# Shaping a minibinder against gamma-glutamylcyclotransferase

Our target is a gamma-glutamylcyclotransferase from Sordariomycetes: MLYFAFGSNLSLQQMSKRCPQSRFIGRAILPDYRWQINQRGYANVVQCCGSSVHGLVYLLEAADEVSLDRSEGVGIGAYSKDYCDVLLYPAAVELQKQPDQVRSAIDGDQQGAHPPEQRPHLQENTLVYLSTHYIKPGAPHEEYIHRINTGIRDAVSLGVPPAFFENAVRPLVPSELEG

Our starting design is a minibinder of 64 residues: MIFREGGFSRRDERRLERMIEERLERLEELLENPNGSPEDAREISELWREIRELRKELKRSKKQ

The two are predicted to dock like this:
């Protein structure tokens, strides 16, 4: 199952713990959605004509999806599972690894040069955890701020444009010290 | 979009693929611009819709 992450699961460390059998595939764009912090204090995406959300795509094994359903609170309605079309930029095959291995690979690249991305394509039916119920804006939980900032750093290292975070996320989520 | 009668040829498939590719290229350009206008936002939504429609047409042509 292909899965689009836009919140704290941009953190490779967090994904390695939640989804140890998953594999990073590449960065992606979810068109016609906007990013928010909702009233529950966590990231969400809401349909919004002309807006876009950038994130990462992972390939989940069945056990990983079960783990994500639990951590996303699907059983209590915190988030629901939806299936969206995304514009996928597959990473070079050498980076399409389990999250902890991806972390090690990008740490070894001192010049910030990444292997070239592959040609983008429309990826249908990508799993997204979102809420249509909790769509009122809110402030981020203090503990979430650290997790999302870790995820932002990893996503930028994996090719997500920093400008997306500066324009869509930073108005709602402060950077950490020095960042 | 309405297909012409008489089915699809390999030439028609290449045309659809080119139309998709052109729209993807324009869409990528707009999505990389962090300070898009309201006109850009409308263009993004229209391009995305057109790409999805063209892909449906291409899938239909490959079944013939």
């Amino acid at each position: 199952m292909l899965y689009f992450a836009f919140g704290s699961n941009l953190s490779l460390q967090q994904m390695s713990k939640r989804c140890p059998q998953s594999r990073f595939i590449g960065r992606a764009i979810l068109p016609d959605y906007r990013w928010q912090i909702n009233q529950r204090g966590y990231a969400n995406v809401v349909q919004c004509c002309g807006s876009s959300v950038h994130g990462l795509v992972y390939l989940l094994e069945a056990a990983d999806e079960v783990s994500l359903d639990r951590s996303e609170g699907v059983g209590i309605g915190a988030y629901s599972k939806d299936y969206c079309d995304v514009l996928l930029y597959p990473a070079a095959v050498e980076l399409q690894k389990q999250p902890d291995q991806v972390r090690s690979a990008i740490d070894g690249d001192q010049q910030g040069a990444h292997p070239p991305e592959q040609r983008p394509h429309l990826q249908e039916n990508t799993l997204v955890y979102l809420s249509t119920h909790y769509i009122k804006p809110g402030a981020p939980h203090e503990e979430y701020i650290h997790r999302i900032n870790t995820g932002i750093r990893d996503a930028v290292s994996l090719g997500v444009p920093p400008a997306f975070f500066e324009n869509a996320v930073r108005p709602l989520v402060p950077s950490e010290l020095e960042g | 979009m309405i297909f012409r009668e008489g089915g699809f040829s390999r030439r028609d498939e290449r045309r659809l693929e080119r139309m998709i590719e052109e729209r993807l290229e324009r869409l990528e350009e707009l999505l990389e611009n962090p300070n898009g206008s309201p006109e850009d936002a409308r263009e993004i939504s229209e391009l995305w819709r057109e790409i999805r429609e063209l892909r449906k047409e291409l899938k239909r042509s490959k079944k013939q």

Let's look at the site. The target's strands offer hydrophobic side chains at I29, P31, V86, L87 and L122, along with Y89, H121 and the acidic D32. Its loops add C49, G50, P120, the basic R119 and the acidic D85 and E124. The binder brings two helices joined by a loop.

Every structure and outcome you will meet here is computed, and none is measured. In each round a script alters the best design so far, which we call the parent sequence.

## The binder's loop and helix faces

Round 1 begins in the binder's loop. After P34→Q, the binder is predicted to show about the same affinity as the parent sequence. Neither version can be placed reliably on the target, so we have no contacts to tell us how rigid proline and flexible glutamine differ. We keep P34.

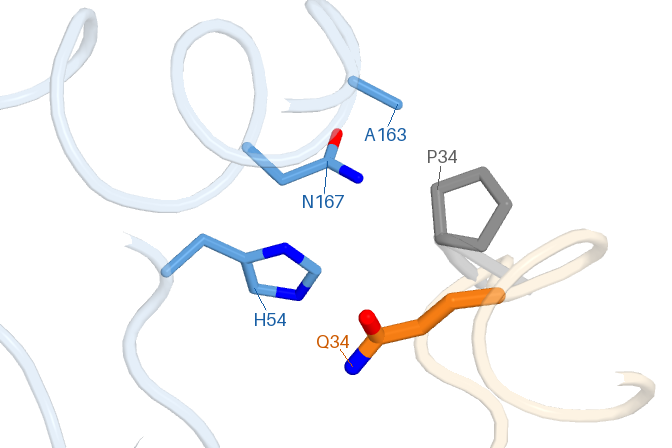
P34→Q, with the old side chain in gray, the new one in orange, and target H54, A163 and N167 in blue. Each close-up shows one of several predicted models, with close polar atoms joined by dashes; some don't hold up in repeat predictions, and the text doesn't count them.

Round 2 moves to helix 1. Should the binder carry L24→H, its affinity is expected to fall. Again neither design has a dependable pose. Histidine is more polar than leucine, so perhaps this position prefers a hydrophobic side chain. L24 stays.

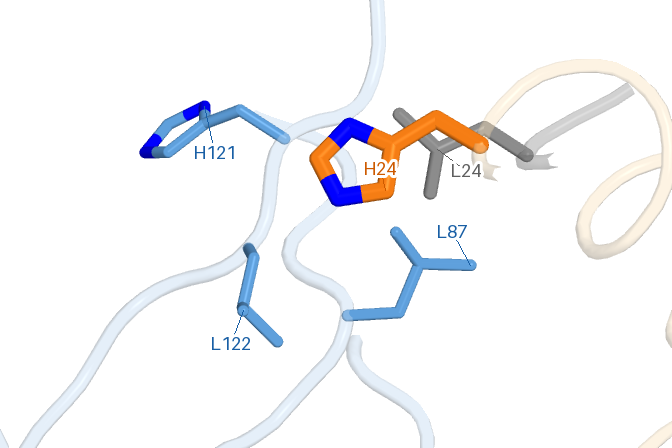
L24→H, shown with target L87, H121 and L122.

In round 3, the likely effect of L24→F together with A41→R is that binding gets stronger. The binder now takes up a defined pose. F24 rests against target L87, H121 and L122, while R41, on helix 2, lies against target G50. A broad nonpolar ring plausibly suits the leucine-rich patch, but the changes arrive together, so neither gets the credit alone. Both enter the parent sequence.

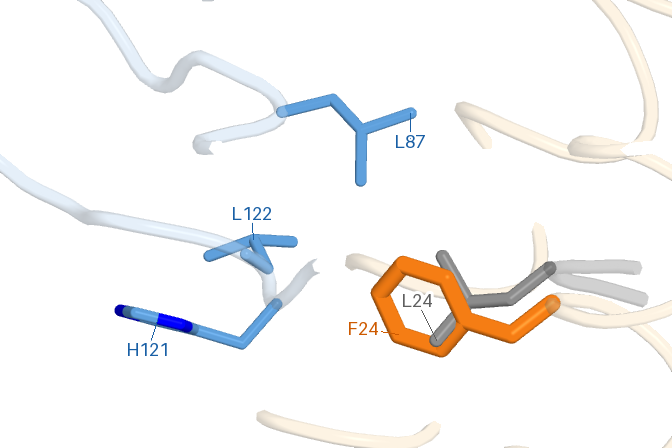
L24→F beside target L87, H121 and L122.

For round 4, our model suggests that W48→M greatly hinders recognition of the target. From helix 2, the tryptophan spreads over target P31, D85, V86, L87 and L122. With methionine, the pose becomes uncertain. Methionine is hydrophobic too, so we infer that this surface needs something like the size and flatness of the indole ring. We retain W48.

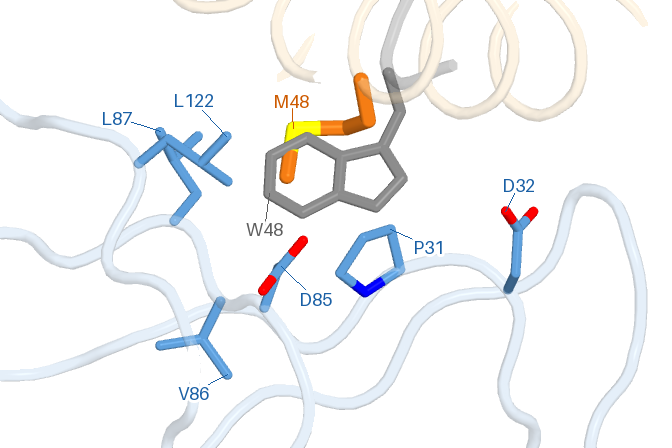
W48→M among target P31, D32, D85, V86, L87 and L122.

In round 5, the F24→K and R41→E mutations are predicted to compromise affinity. The parent's contacts with target L87, H121, L122 and G50 give way to an unsettled placement. Lysine brings a charge to a largely nonpolar patch, which may be costly, though we cannot separate that from the charge reversal at binder position 41. Neither change is kept.

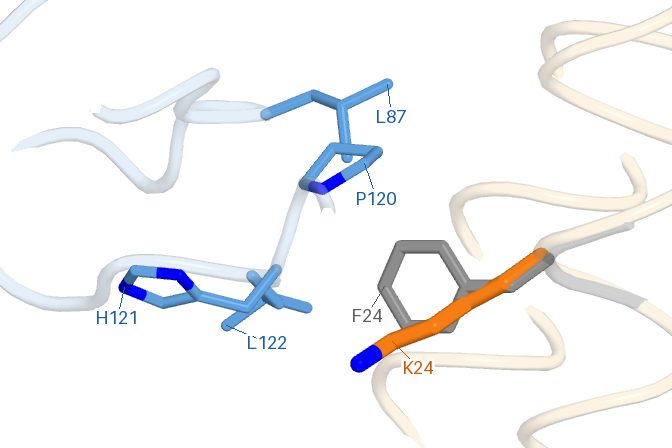
F24→K laid onto the parent's pose, with target L87, P120, H121 and L122.

## Around the edges of the site

In round 6, R55→N within helix 2 has a roughly neutral influence on predicted binding. Arginine only grazes target L122, whereas the shorter asparagine sits against it. Elsewhere, binder P34 gains packing with target N167, but binder W48 loses target D85 and binder R52 loses target L122. These shifts may cancel out, and the parent sequence keeps R55.

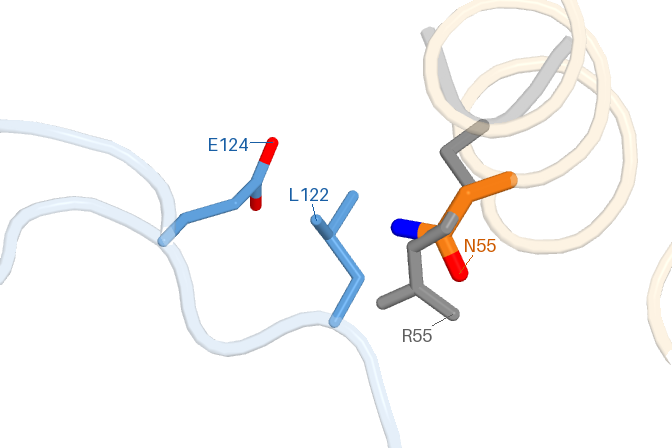
R55→N, shown with target L122 and E124.

Round 7 returns to the loop. After P34→Y, the binder shows a large loss in computed affinity. In the current parent sequence, proline touches target A163 and its backbone forms a hydrogen bond with target N167. The tyrosine variant has no clear placement. Its bulk may fit poorly, or the loop may need proline's stiffness. We set it aside.

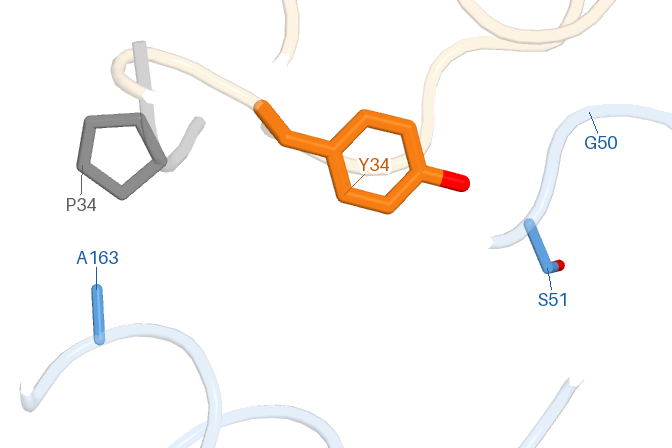
P34→Y near target G50, S51 and A163.

On to round 8. Should the binder carry E21→S and E32→W, both in helix 1, its predicted affinity falls sharply. E21 lies against target R119 and forms a salt bridge with it, while E32 has no consistent partner. Serine cannot supply that charge pairing, and tryptophan adds considerable bulk. With no reliable pose for the variant, either could be responsible. Both glutamates stay.

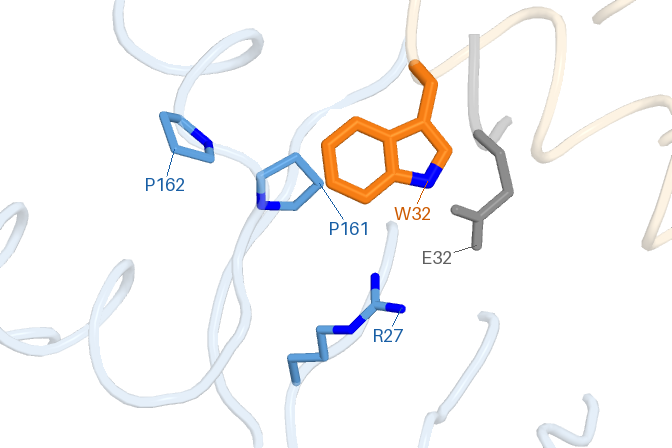
E32→W, shown with target R27, P161 and P162.

In round 9, the likely effect of P34→K is that binding gets weaker. Proline's contacts with target A163 and N167 again give way to an uncertain pose. Lysine and tyrosine are very different, which suggests that losing proline's backbone constraint matters. Glutamine makes little difference in round 1, but that parent has no defined pose to lose. We keep the proline.

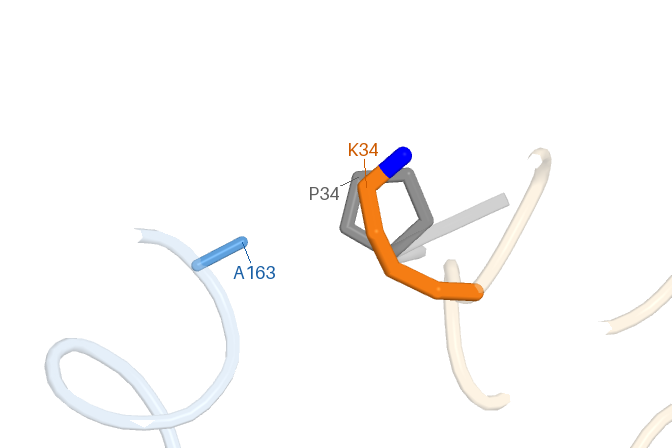
P34→K laid onto the parent's pose, with target A163.

For round 10, our model suggests that E21→L with K59→F hinders recognition of the target. In the parent sequence, E21 pairs with target R119, and K59, on helix 2, pairs with target E124. Nonpolar replacements can form neither salt bridge, and the variant finds no convincing position. Charge pairing seems useful here, although neither change is tested alone. We discard both.

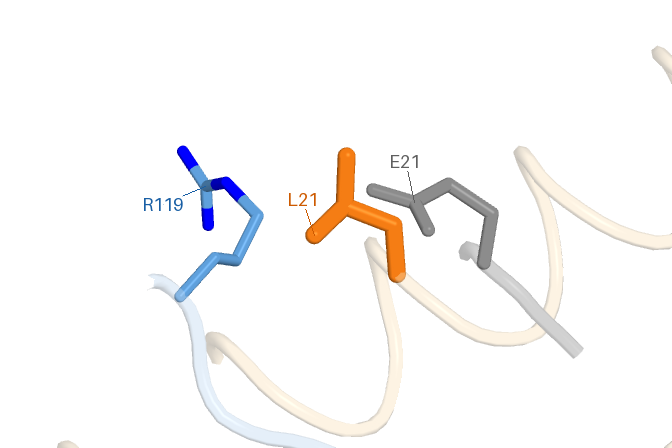
E21→L beside target R119.

## Where the helices meet the target's strands and loops

In round 11, the S45→N and W48→R mutations severely compromise modelled affinity. The parent's S45 forms a hydrogen bond with target D32, and W48 covers the patch around target P31, V86 and L87. The variant cannot be placed with confidence. Arginine is probably a poor match for that greasy surface, and round 4 already points to the ring's value, but asparagine may contribute too. The parent sequence stands.

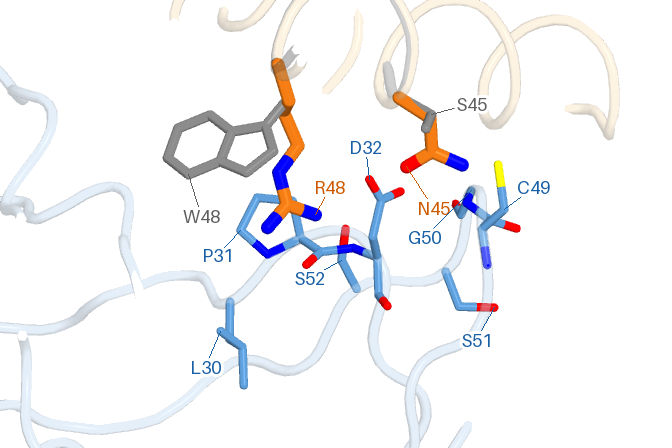
W48→R and S45→N laid onto the parent's pose, with target residues including P31, D32, C49 and G50.

In round 12, E28→D and L31→A within helix 1 are predicted to strongly disfavor binding. E28 only brushes target Y89 and P120, while L31 leans on target I29. Shorten both, and the pose is no longer dependable. Alanine may leave target I29 uncovered, and aspartate keeps the charge while being less suited to a helix. We take neither forward.

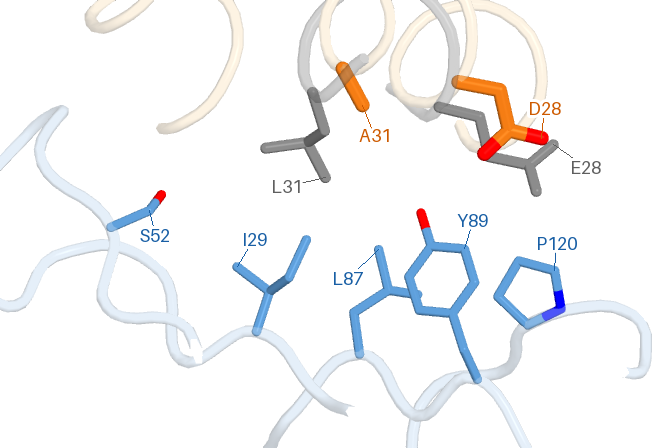
L31→A and E28→D laid onto the parent's pose, with target I29, S52, L87, Y89 and P120.

Round 13 takes binder position 28 alone. After E28→I, the binder shows a large gain in predicted affinity. Where glutamate skims target Y89 and P120, isoleucine nestles against L87 and P120. We infer that this nonpolar surface prefers a branched hydrocarbon to a carboxylate.

Other contacts shift as well. Binder F24 trades target L122 for P120, and binder R55 gains a salt bridge with target E124. Meanwhile, binder W48 and R52 lose their packing with target L87 and L122, respectively. I28 joins the parent sequence.

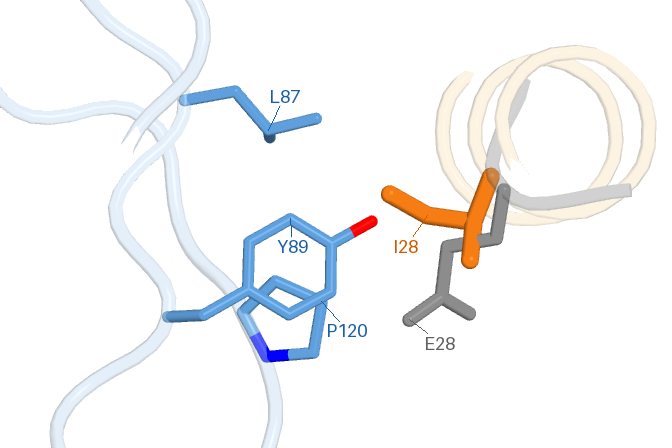
E28→I beside target L87, Y89 and P120.

Now round 14. Should the binder carry E25→N, its affinity is expected to hold about steady. At this helix 1 position, glutamate and asparagine each make only glancing contact with target R119, so the charge appears to matter little. We stay with E25.

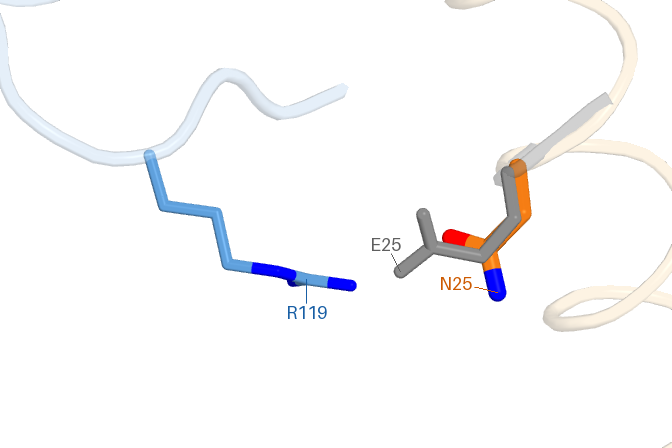
E25→N, shown with target R119.

In round 15, the likely effect of L31→I is that binding gets stronger. Both isomers rest against target I29, so that contact alone does not explain the gain. Elsewhere, binder E32 gains a hydrogen bond to target Y89, binder W48 regains target L87, and binder R49 forms a salt bridge with target D32. Branching closer to the backbone may subtly reseat the helices. We adopt I31.

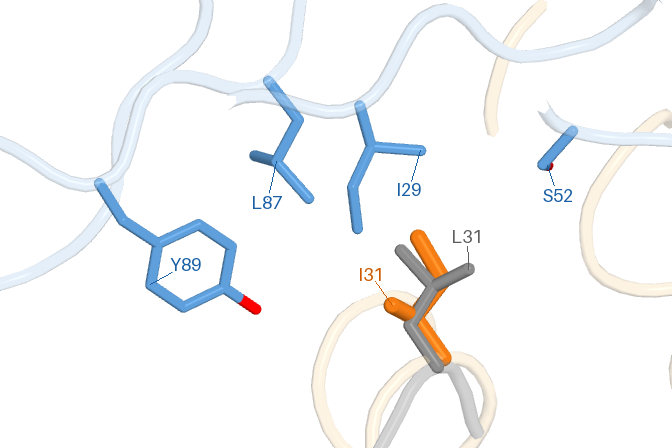
L31→I among target I29, S52, L87 and Y89.

## The interface as a whole

The best design overall carries L24→F, E28→I, L31→I and A41→R: MIFREGGFSRRDERRLERMIEERFERLIELIENPNGSPEDRREISELWREIRELRKELKRSKKQ

It is predicted to bind far better than the starting design, and its interface is modelled with confidence.

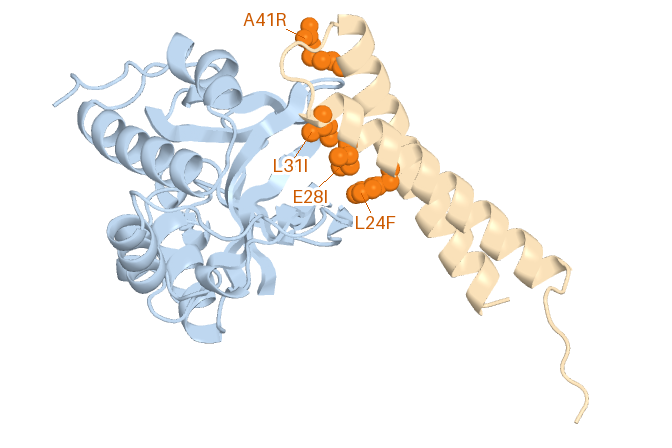
The whole final complex, with the target in pale blue, the binder in pale orange, and side chains that differ from the start as orange spheres.

So what does this target want from a binder? The predictions favor a hydrophobic center built from both helices. Helix 1 supplies an aromatic F24 against target L87, P120 and H121, a branched I28 against target L87 and P120, and I31 against target I29. Helix 2 supplies the broad ring of W48, spanning target P31, D85, V86, L87 and L122.

Around that center, the favored design answers the target's acids with basic side chains: binder R49 meets target D32, R52 meets target D85, and R55 and K59 meet target E124. Binder S45 and E32 add hydrogen bonds to target D32 and Y89. Their individual worth is less certain, as is that of binder R41, which arrives with F24 and is not among the final contacts.

Finally, the predictions favor keeping proline in the loop at binder position 34, over tyrosine or lysine. They argue against polar or charged side chains at 24, an acid at 28, and giving up the tryptophan at 48. More tentatively, since the evidence comes from paired changes, they discourage shrinking position 31 or removing the charges at 21 and 59.